Side-chain preferences of a minibinder against the inhibitor of vertebrate lysozyme

The target is the inhibitor of vertebrate lysozyme from Rhizobiaceae, or possibly one domain of it: MRKRILAIAAALSLSAAPICAQTASTSLAGNYLPSVLAASPAHRDSLMEMIKGQPGLPFWVRALVRQPRYVALASEEVAVKDKRMQLFRACEPRTCETSWIRVLYSEDGKRALLYVSDAKLGIKIFGDPTPEELTFLVRP

The starting design is a 93-residue minibinder: GYTEAELRRQVRANYLLIEAYVERRLGDRPITRAQVRRLRREVLALAEARKRAGDPDFAGLRERQFDVIFDYYIARRKRRVRRLRRAAGLPPA

A model of the two together, with the target as the first chain:
């Protein structure tokens, strides 16, 4: 019994039981913002509702869903106190130092938080982040 | 520059300073535009004094970043005060 458990555990560790759990739709770590917005109605709708009709946004940010030509980094899963959240980073091509965003999502994507920094248009924050959430949205 | 963790600690320290200062003076009372301008100047001066004194939580203080955090705090506070006043049957401030 114990010897078979050891062999089964080794096979399971190689046979993707942990990999299957890791690749299930419960985590988006390593995904890119344009792919997530294309594939997930929750992430798409919460973001669009948040920025709809808002003044002072760069055009590339208004077009995040429809014209995904911006630079995006692989997402990170972050711990915000006792909650797991998804952190996305993106910027305008060739001007990443002067026009960039961070998006922080709840695990289900229904709550979105957005920090926009643009050298011309200034800084805007959306979604009413908590102080702890805000600390993940500010870039060094 | 700062690491992500160092920046997060500094942003949190700035927020906590702003919150403590404003709440001590106003509690749950509404805030006027003149008070926002005055309290911003006073808290920024306090944060700058901590930076000059070598407090590591304020070492990276920049006025633009401070203003973003301050404005965000004020917006959140206004929403909280509005909710409290509605619950108490009072007019908005």
């Amino acid at each position: 019994m114990r010897k078979r458990i050891l062999a089964i555990a080794a096979a399971l560790s190689l046979s993707a039981a942990p990999i299957c759990a890791q690749t299930a739709s419960t985590s988006l770590a390593g995904n890119y913002l344009p792919s997530v917005l294309a594939a997930s109605p929750a992430h798409r709708d919460s973001l669009m509702e948040m920025i709809k009709g808002q003044p002072g946004l760069p055009f590339w940010v208004r077009a995040l869903v429809r014209q995904p030509r911006y630079v995006a980094l692989a997402s990170e899963e972050v711990a915000v106190k006792d909650k797991r959240m998804q952190l996305f980073r993106a910027c305008e091509p060739r001007t990443c130092e002067t026009s960039w965003i961070r998006v922080l999502y709840s695990e289900d994507g229904k709550r979105a938080l957005l920090y926009v920094s643009d050298a011309k248009l200034g800084i805007k924050i959306f979604g009413d982040p908590t102080p702890e959430e805000l600390t993940f949205l500010v870039r060094p | 520059g700062y690491t992500e963790a160092e920046l997060r600690r500094q942003v949190r320290a700035n927020y906590l300073l702003i919150e403590a200062y404003v709440e001590r003076r106003l509690g749950d009372r509404p805030i006027t535009r003149a008070q926002v301008r005055r309290l911003r100047r006073e808290v920024l001066a306090l944060a700058e004094a901590r930076k000059r004194a070598g407090d590591p939580d304020f070492a990276g203080l920049r006025e633009r970043q401070f203003d973003v955090i301050f404005d965000y705090y004020i917006a959140r506070r206004k929403r909280r005060v509005r909710r409290l006043r509605r619950a108490a049957g009072l007019p908005p401030a």

The site on the target comprises a short helix (P131, E132, L134, T135, F136), its flanking loops (D128 to T130 and V138 to P140), and neighbouring strand residues, including R102, Y115, I123 and I125. The starting binder meets it with E4, L7, R8, V11, R12 and Y15 from helix 1, and V68, Y72, R76 and R79 from helix 3. All structures and binding outcomes here are computed, and none comes from an assay. Each round makes a mutation in the best design so far and is compared with that design.

When it comes to R12->N, in the binder's helix 1, predicted binding gets far worse. R12 forms a salt bridge with the target's E132, whereas the asparagine variant cannot be placed reliably on the target. A shorter, neutral side chain probably cannot replace that pairing.

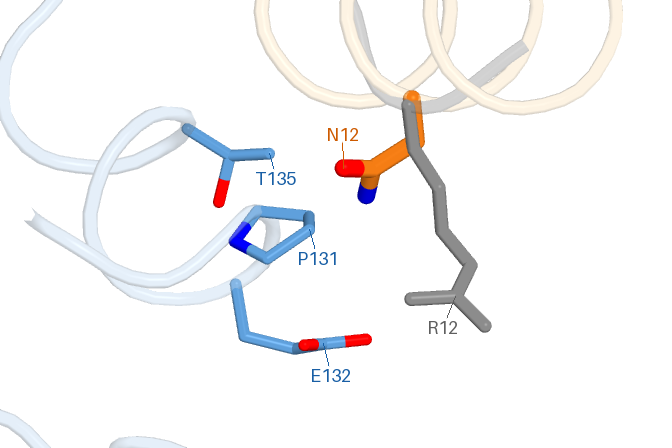
R12->N laid onto the earlier pose, with the old side chain gray, the new one orange, and target residues P131, E132 and T135 blue. Only one of the repeated predictions is pictured each time, with dashes for its possible hydrogen bonds; the discussion ignores those that don't recur across predictions.

Binding under R12->E is predicted to be severely impaired, again with no dependable pose. The mutation puts a negative charge where arginine pairs with the target's acidic E132. Both results suggest a need for a long, positive side chain, and R12 stays.

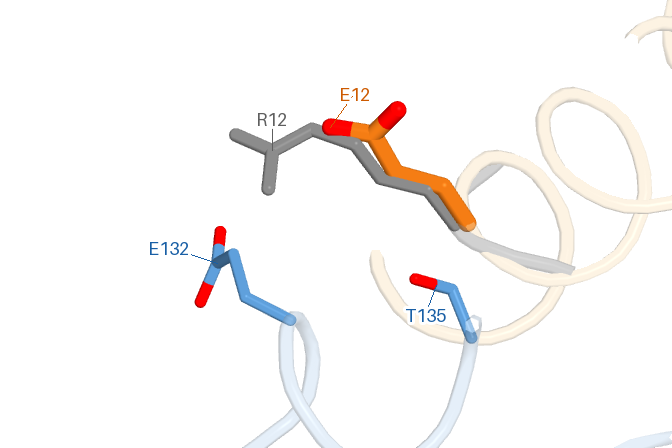
R12->E laid onto the earlier pose, beside target residues E132 and T135.

What Q65->E produces, in helix 3, is tighter predicted binding, and it is carried forward. Both side chains only graze the target's V138. Elsewhere, the binder's V68 gains the target's Y115, while its E4 and L7 lose the target's P140 and V138, respectively. These contacts do not clearly explain the gain, though attraction to the target's nearby R139 may contribute.

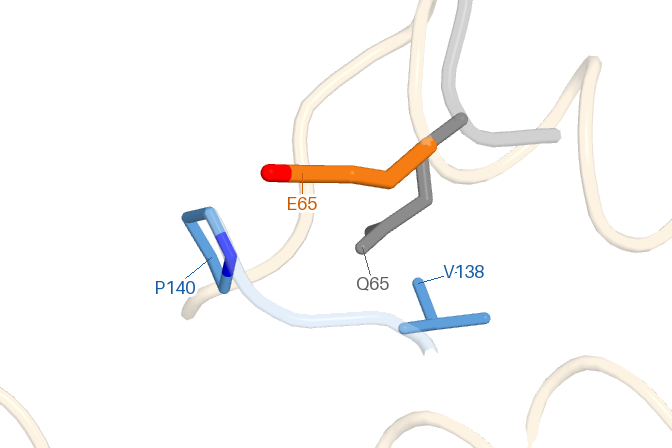
Q65->E with target residues V138 and P140.

Now, when it comes to V68->F, also in helix 3, modelled binding gets far worse. Valine rests against the target's Y115 and I123. Phenylalanine reaches I125 and L134 as well, but the binder's R64 loses the target's I123. The ring may crowd the interface even while touching more of it.

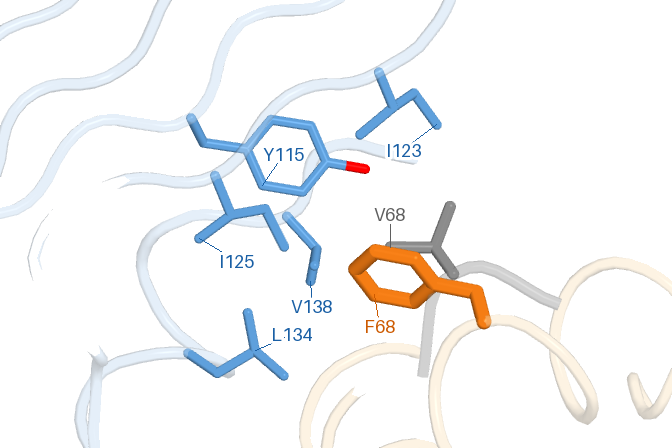
V68->F among target residues Y115, I123, I125, L134 and V138.

Binding under R8->L is expected to be greatly impaired. R8, in helix 1, lies against the target's T135 and F136, and the leucine variant has no well-defined placement. Hydrophobicity alone apparently cannot substitute for arginine's reach or charged tip.

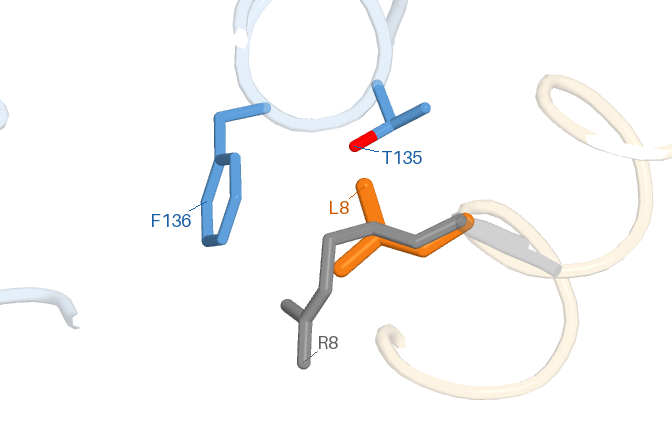
R8->L laid onto the earlier pose, beside target residues T135 and F136.

What Y72->V produces is stronger predicted binding, and it joins E65 in the best design so far. In helix 3, tyrosine contacts the target's I125, P129 and L134 and hydrogen-bonds to the P129 backbone. Valine keeps only the packing with P129 and L134, but the binder's L7, V68 and I69 gain the target's V138, I125 and L134, respectively. The smaller residue plausibly lets its hydrophobic neighbours settle closer.

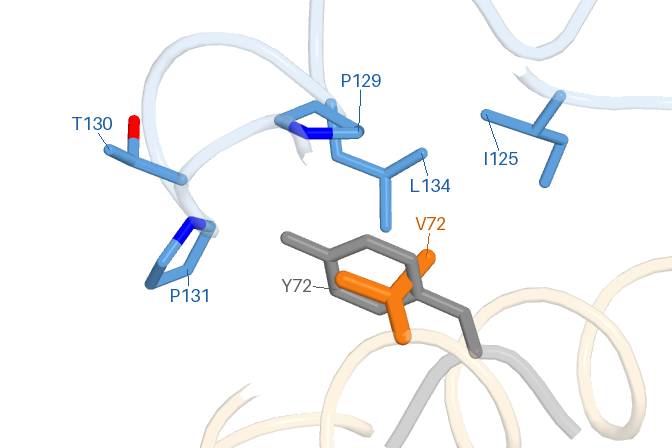
Y72->V with target residues I125, P129, T130, P131 and L134.

With L61->Q, in a binder loop, computed binding gets worse. Leucine just brushes the target's R139, and glutamine makes no consistent contact. So faint an interaction explains little, although the loop may prefer a nonpolar residue.

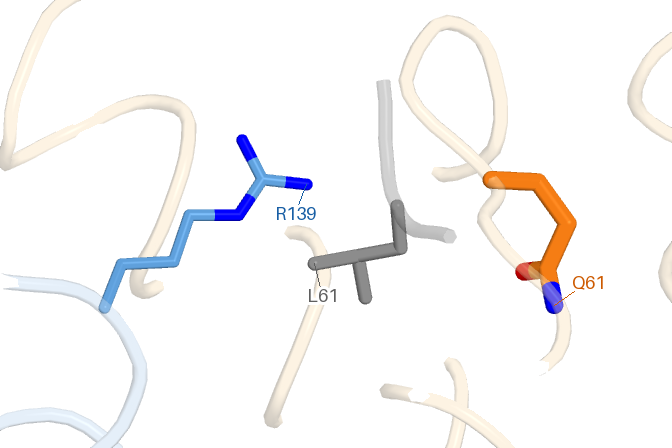
L61->Q beside target residue R139.

Predicted binding under L61->M is essentially preserved. Methionine skims the target's R139 much as leucine does, which fits a preference for nonpolar character here. The best design so far keeps L61.

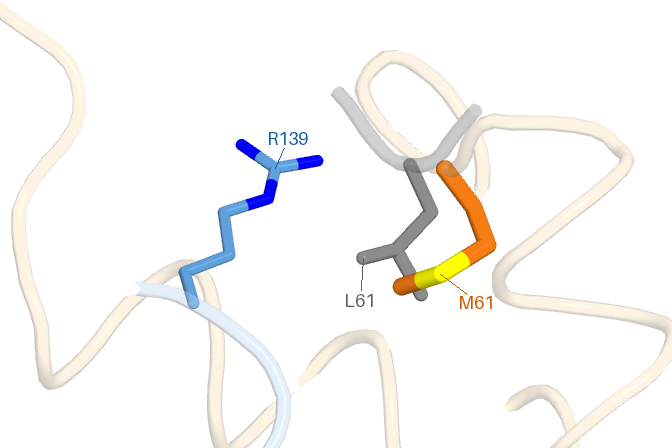
L61->M beside target residue R139.

What V68->W produces is much weaker predicted binding. Valine by now sits against the target's Y115, I123 and I125, and the tryptophan variant finds no reliable fit. As with phenylalanine, the likely difficulty is too much bulk against the target's strands.

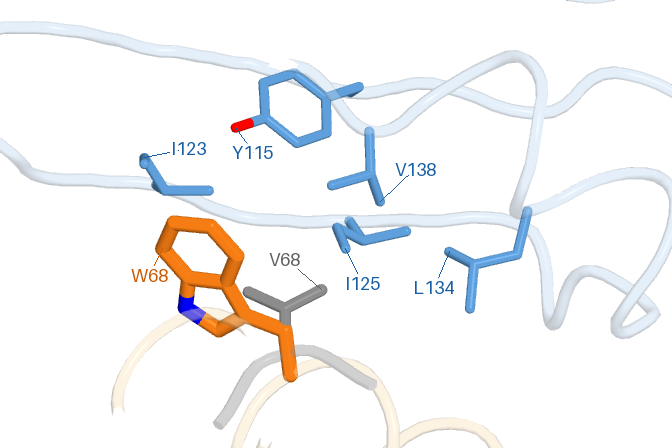
V68->W among target residues Y115, I123, I125, L134 and V138.

When it comes to V68->L, modelled binding gets worse. Leucine retains the target's Y115, I123 and I125, while the binder's R76 gains the target's P129 and its L7 loses the target's V138. Even one extra carbon seems to disturb how the helices sit, though less than a ring does.

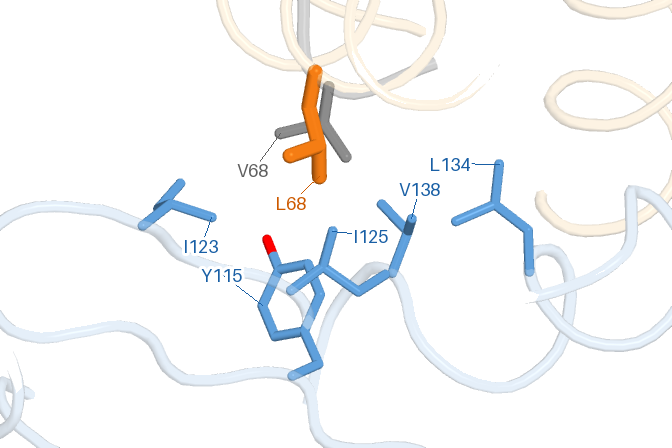
V68->L among target residues Y115, I123, I125, L134 and V138.

Binding under I69->D, in helix 3, is predicted to be badly impaired. Isoleucine leans on the target's L134, and with aspartate the arrangement of the complex becomes uncertain. Pressing a carboxylate against leucine would strip away its water without supplying a partner, which probably accounts for the loss.

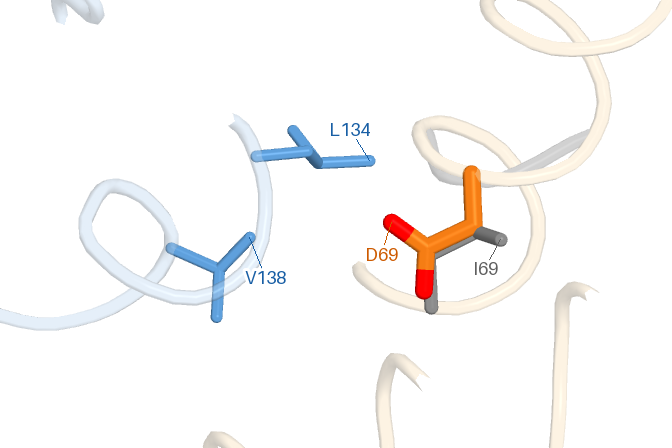
I69->D laid onto the earlier pose, beside target residues L134 and V138.

What R8->E produces is far weaker computed binding. Arginine's packing against the target's T135 and F136 gives way to glancing contact with E132 and T135, and the binder shifts. Its helix 3 gains contacts, including a hydrogen bond from R64 to the target's S117, while helix 1 loses the target's R102, V138 and R139. Repulsion from the target's E132 may compound the loss of arginine's reach.

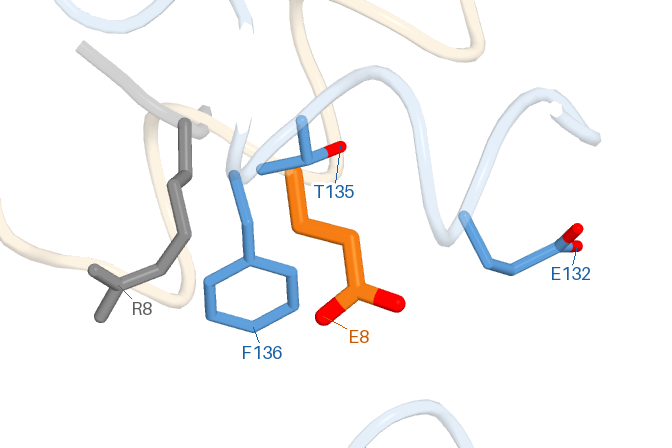
R8->E with target residues E132, T135 and F136.

Now, with E65->R, predicted binding gets much worse. In the best design so far, E65 forms a salt bridge with the target's R139, whereas arginine lies against V138. The binder's E4 also loses its bridge to the target's R102, amid other rearrangements. Replacing an attractive charge with a repulsive one near R139 is the likely cause.

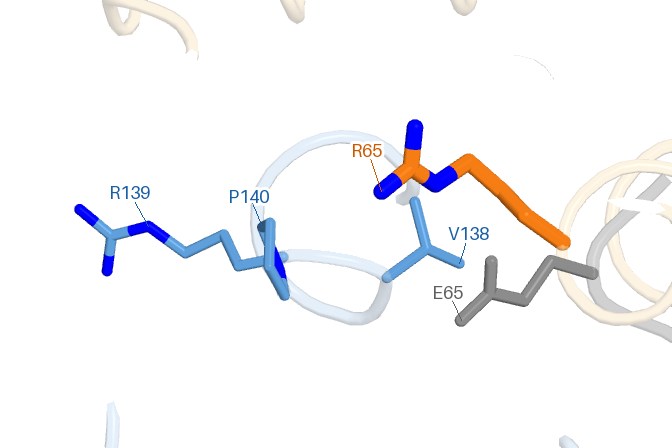
E65->R with target residues V138, R139 and P140.

Binding under V68->Y is modelled as severely impaired. Valine's contacts with the target's Y115, I123 and I125 give way to a complex with no trustworthy pose. Every larger residue tried at this position does worse, suggesting a tight limit on space.

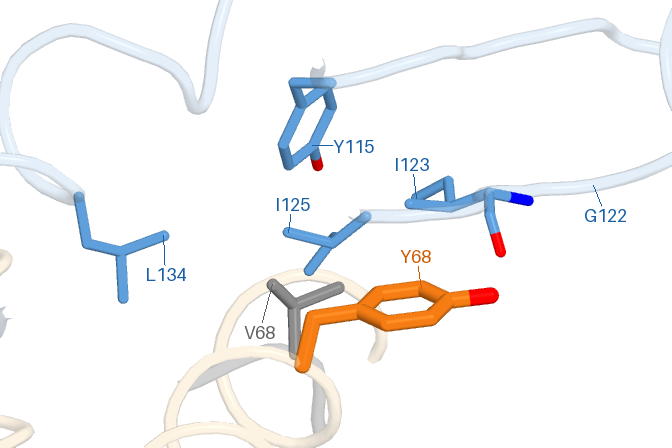
V68->Y among target residues Y115, G122, I123, I125 and L134.

What R76->K produces, in helix 3, is weaker predicted binding. Arginine lies along the target's T130 and P131, while lysine instead forms a salt bridge with D128. The charge is unchanged, so arginine's broad, flat end may be worth more here than the new ion pair.

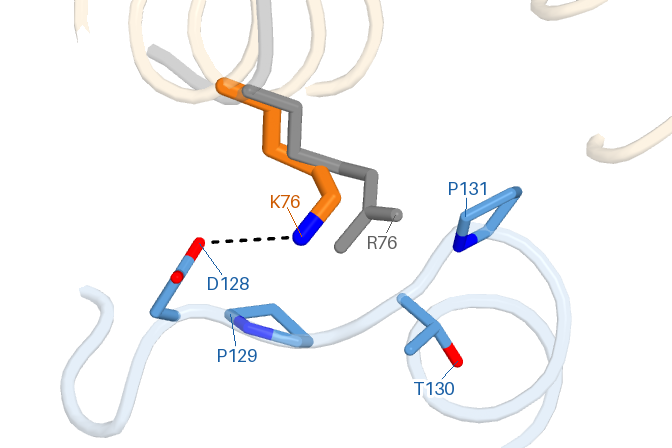
R76->K with target residues D128, P129, T130 and P131.

When it comes to E4->D, in helix 1, predicted binding gets better, and the mutation is kept. The shorter acid switches its salt bridge from the target's R102 to R139. The binder's L7 and L61 both gain the target's P140, although L7 loses V138. The target's R139 also gives up a hydrogen bond to the binder's G60 backbone, and its like-charged neighbour on the binder becomes R8 instead of R62. A closer fit around the end of the target chain may outweigh the losses.

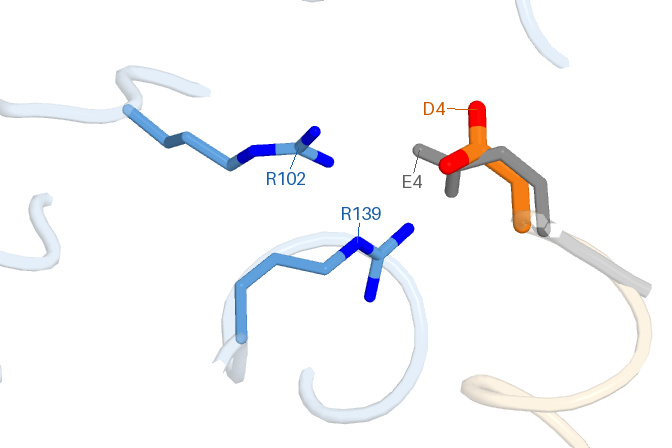
E4->D with target residues R102 and R139.

Binding under E65->L is expected to be greatly impaired. E65 now rests against the target's V138, R139 and P140, and the leucine variant cannot be positioned with any certainty. Glutamate outperforms glutamine, arginine and leucine, so its charge probably matters even without a direct salt bridge.

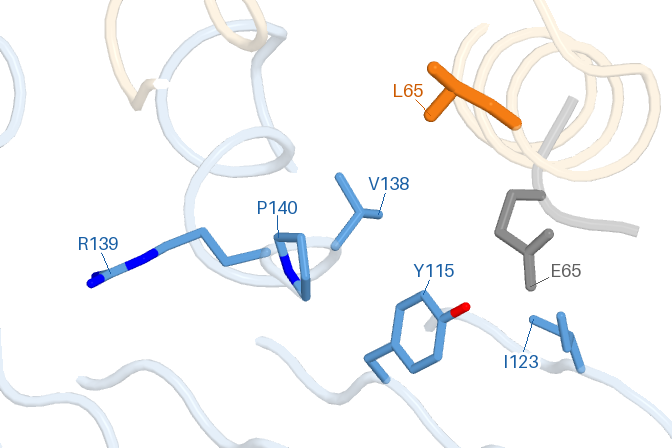
E65->L with target residues Y115, I123, V138, R139 and P140.

What Y15->F produces, in helix 1, is far weaker predicted binding. Both rings contact the target's P131. Elsewhere, the binder's L7 and L61 lose the target's P140, while its G60 and E65 regain their bonds to the target's R139. The hydroxyl appears to matter, but the local contacts do not show why.

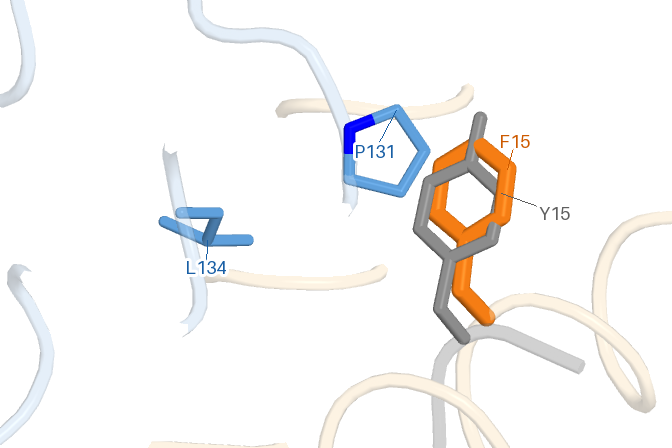
Y15->F with target residues P131 and L134.

The best design overall carries E4->D + Q65->E + Y72->V and is predicted, with a confidently modelled interface, to bind far better than the start: GYTDAELRRQVRANYLLIEAYVERRLGDRPITRAQVRRLRREVLALAEARKRAGDPDFAGLREREFDVIFDVYIARRKRRVRRLRRAAGLPPA

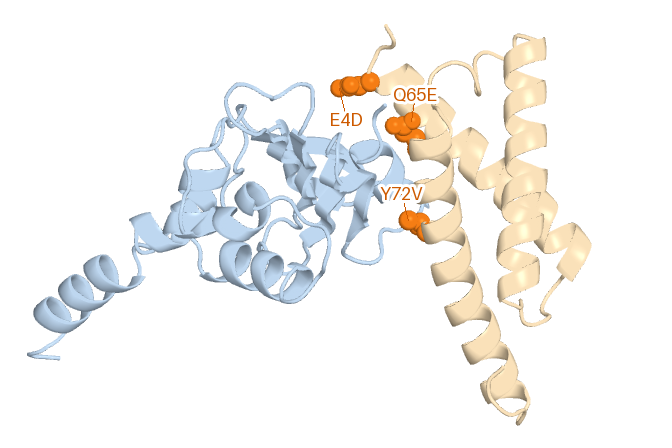
The whole final complex, with the target pale blue, the binder pale orange, and the side chains changed by E4->D + Q65->E + Y72->V as orange spheres.

Against this target, the predictions favor compact hydrophobic side chains at the centre of helix 3. The binder's V68, I69 and V72 together cover the target's I123, I125, P129, L134 and V138, with L7 and V11 extending the packing from helix 1. Around this centre they favor matched charges: aspartate at binder position 4 and glutamate at 65 near the target's R139, and arginine at 12 opposite its E132. The binder's R79 pairs with the target's D128, although R79, like L7 and V11, is never varied.

The predictions also favor arginine at binder positions 8 and 76, tyrosine at 15, and leucine or methionine at 61. They disfavor enlarging V68, above all to an aromatic residue, placing an acid at 8, 12 or 69, and removing the negative charge at 65. Even conservative changes at 15 and 76 carry a predicted cost, and an added contact or salt bridge does not by itself signal a better design.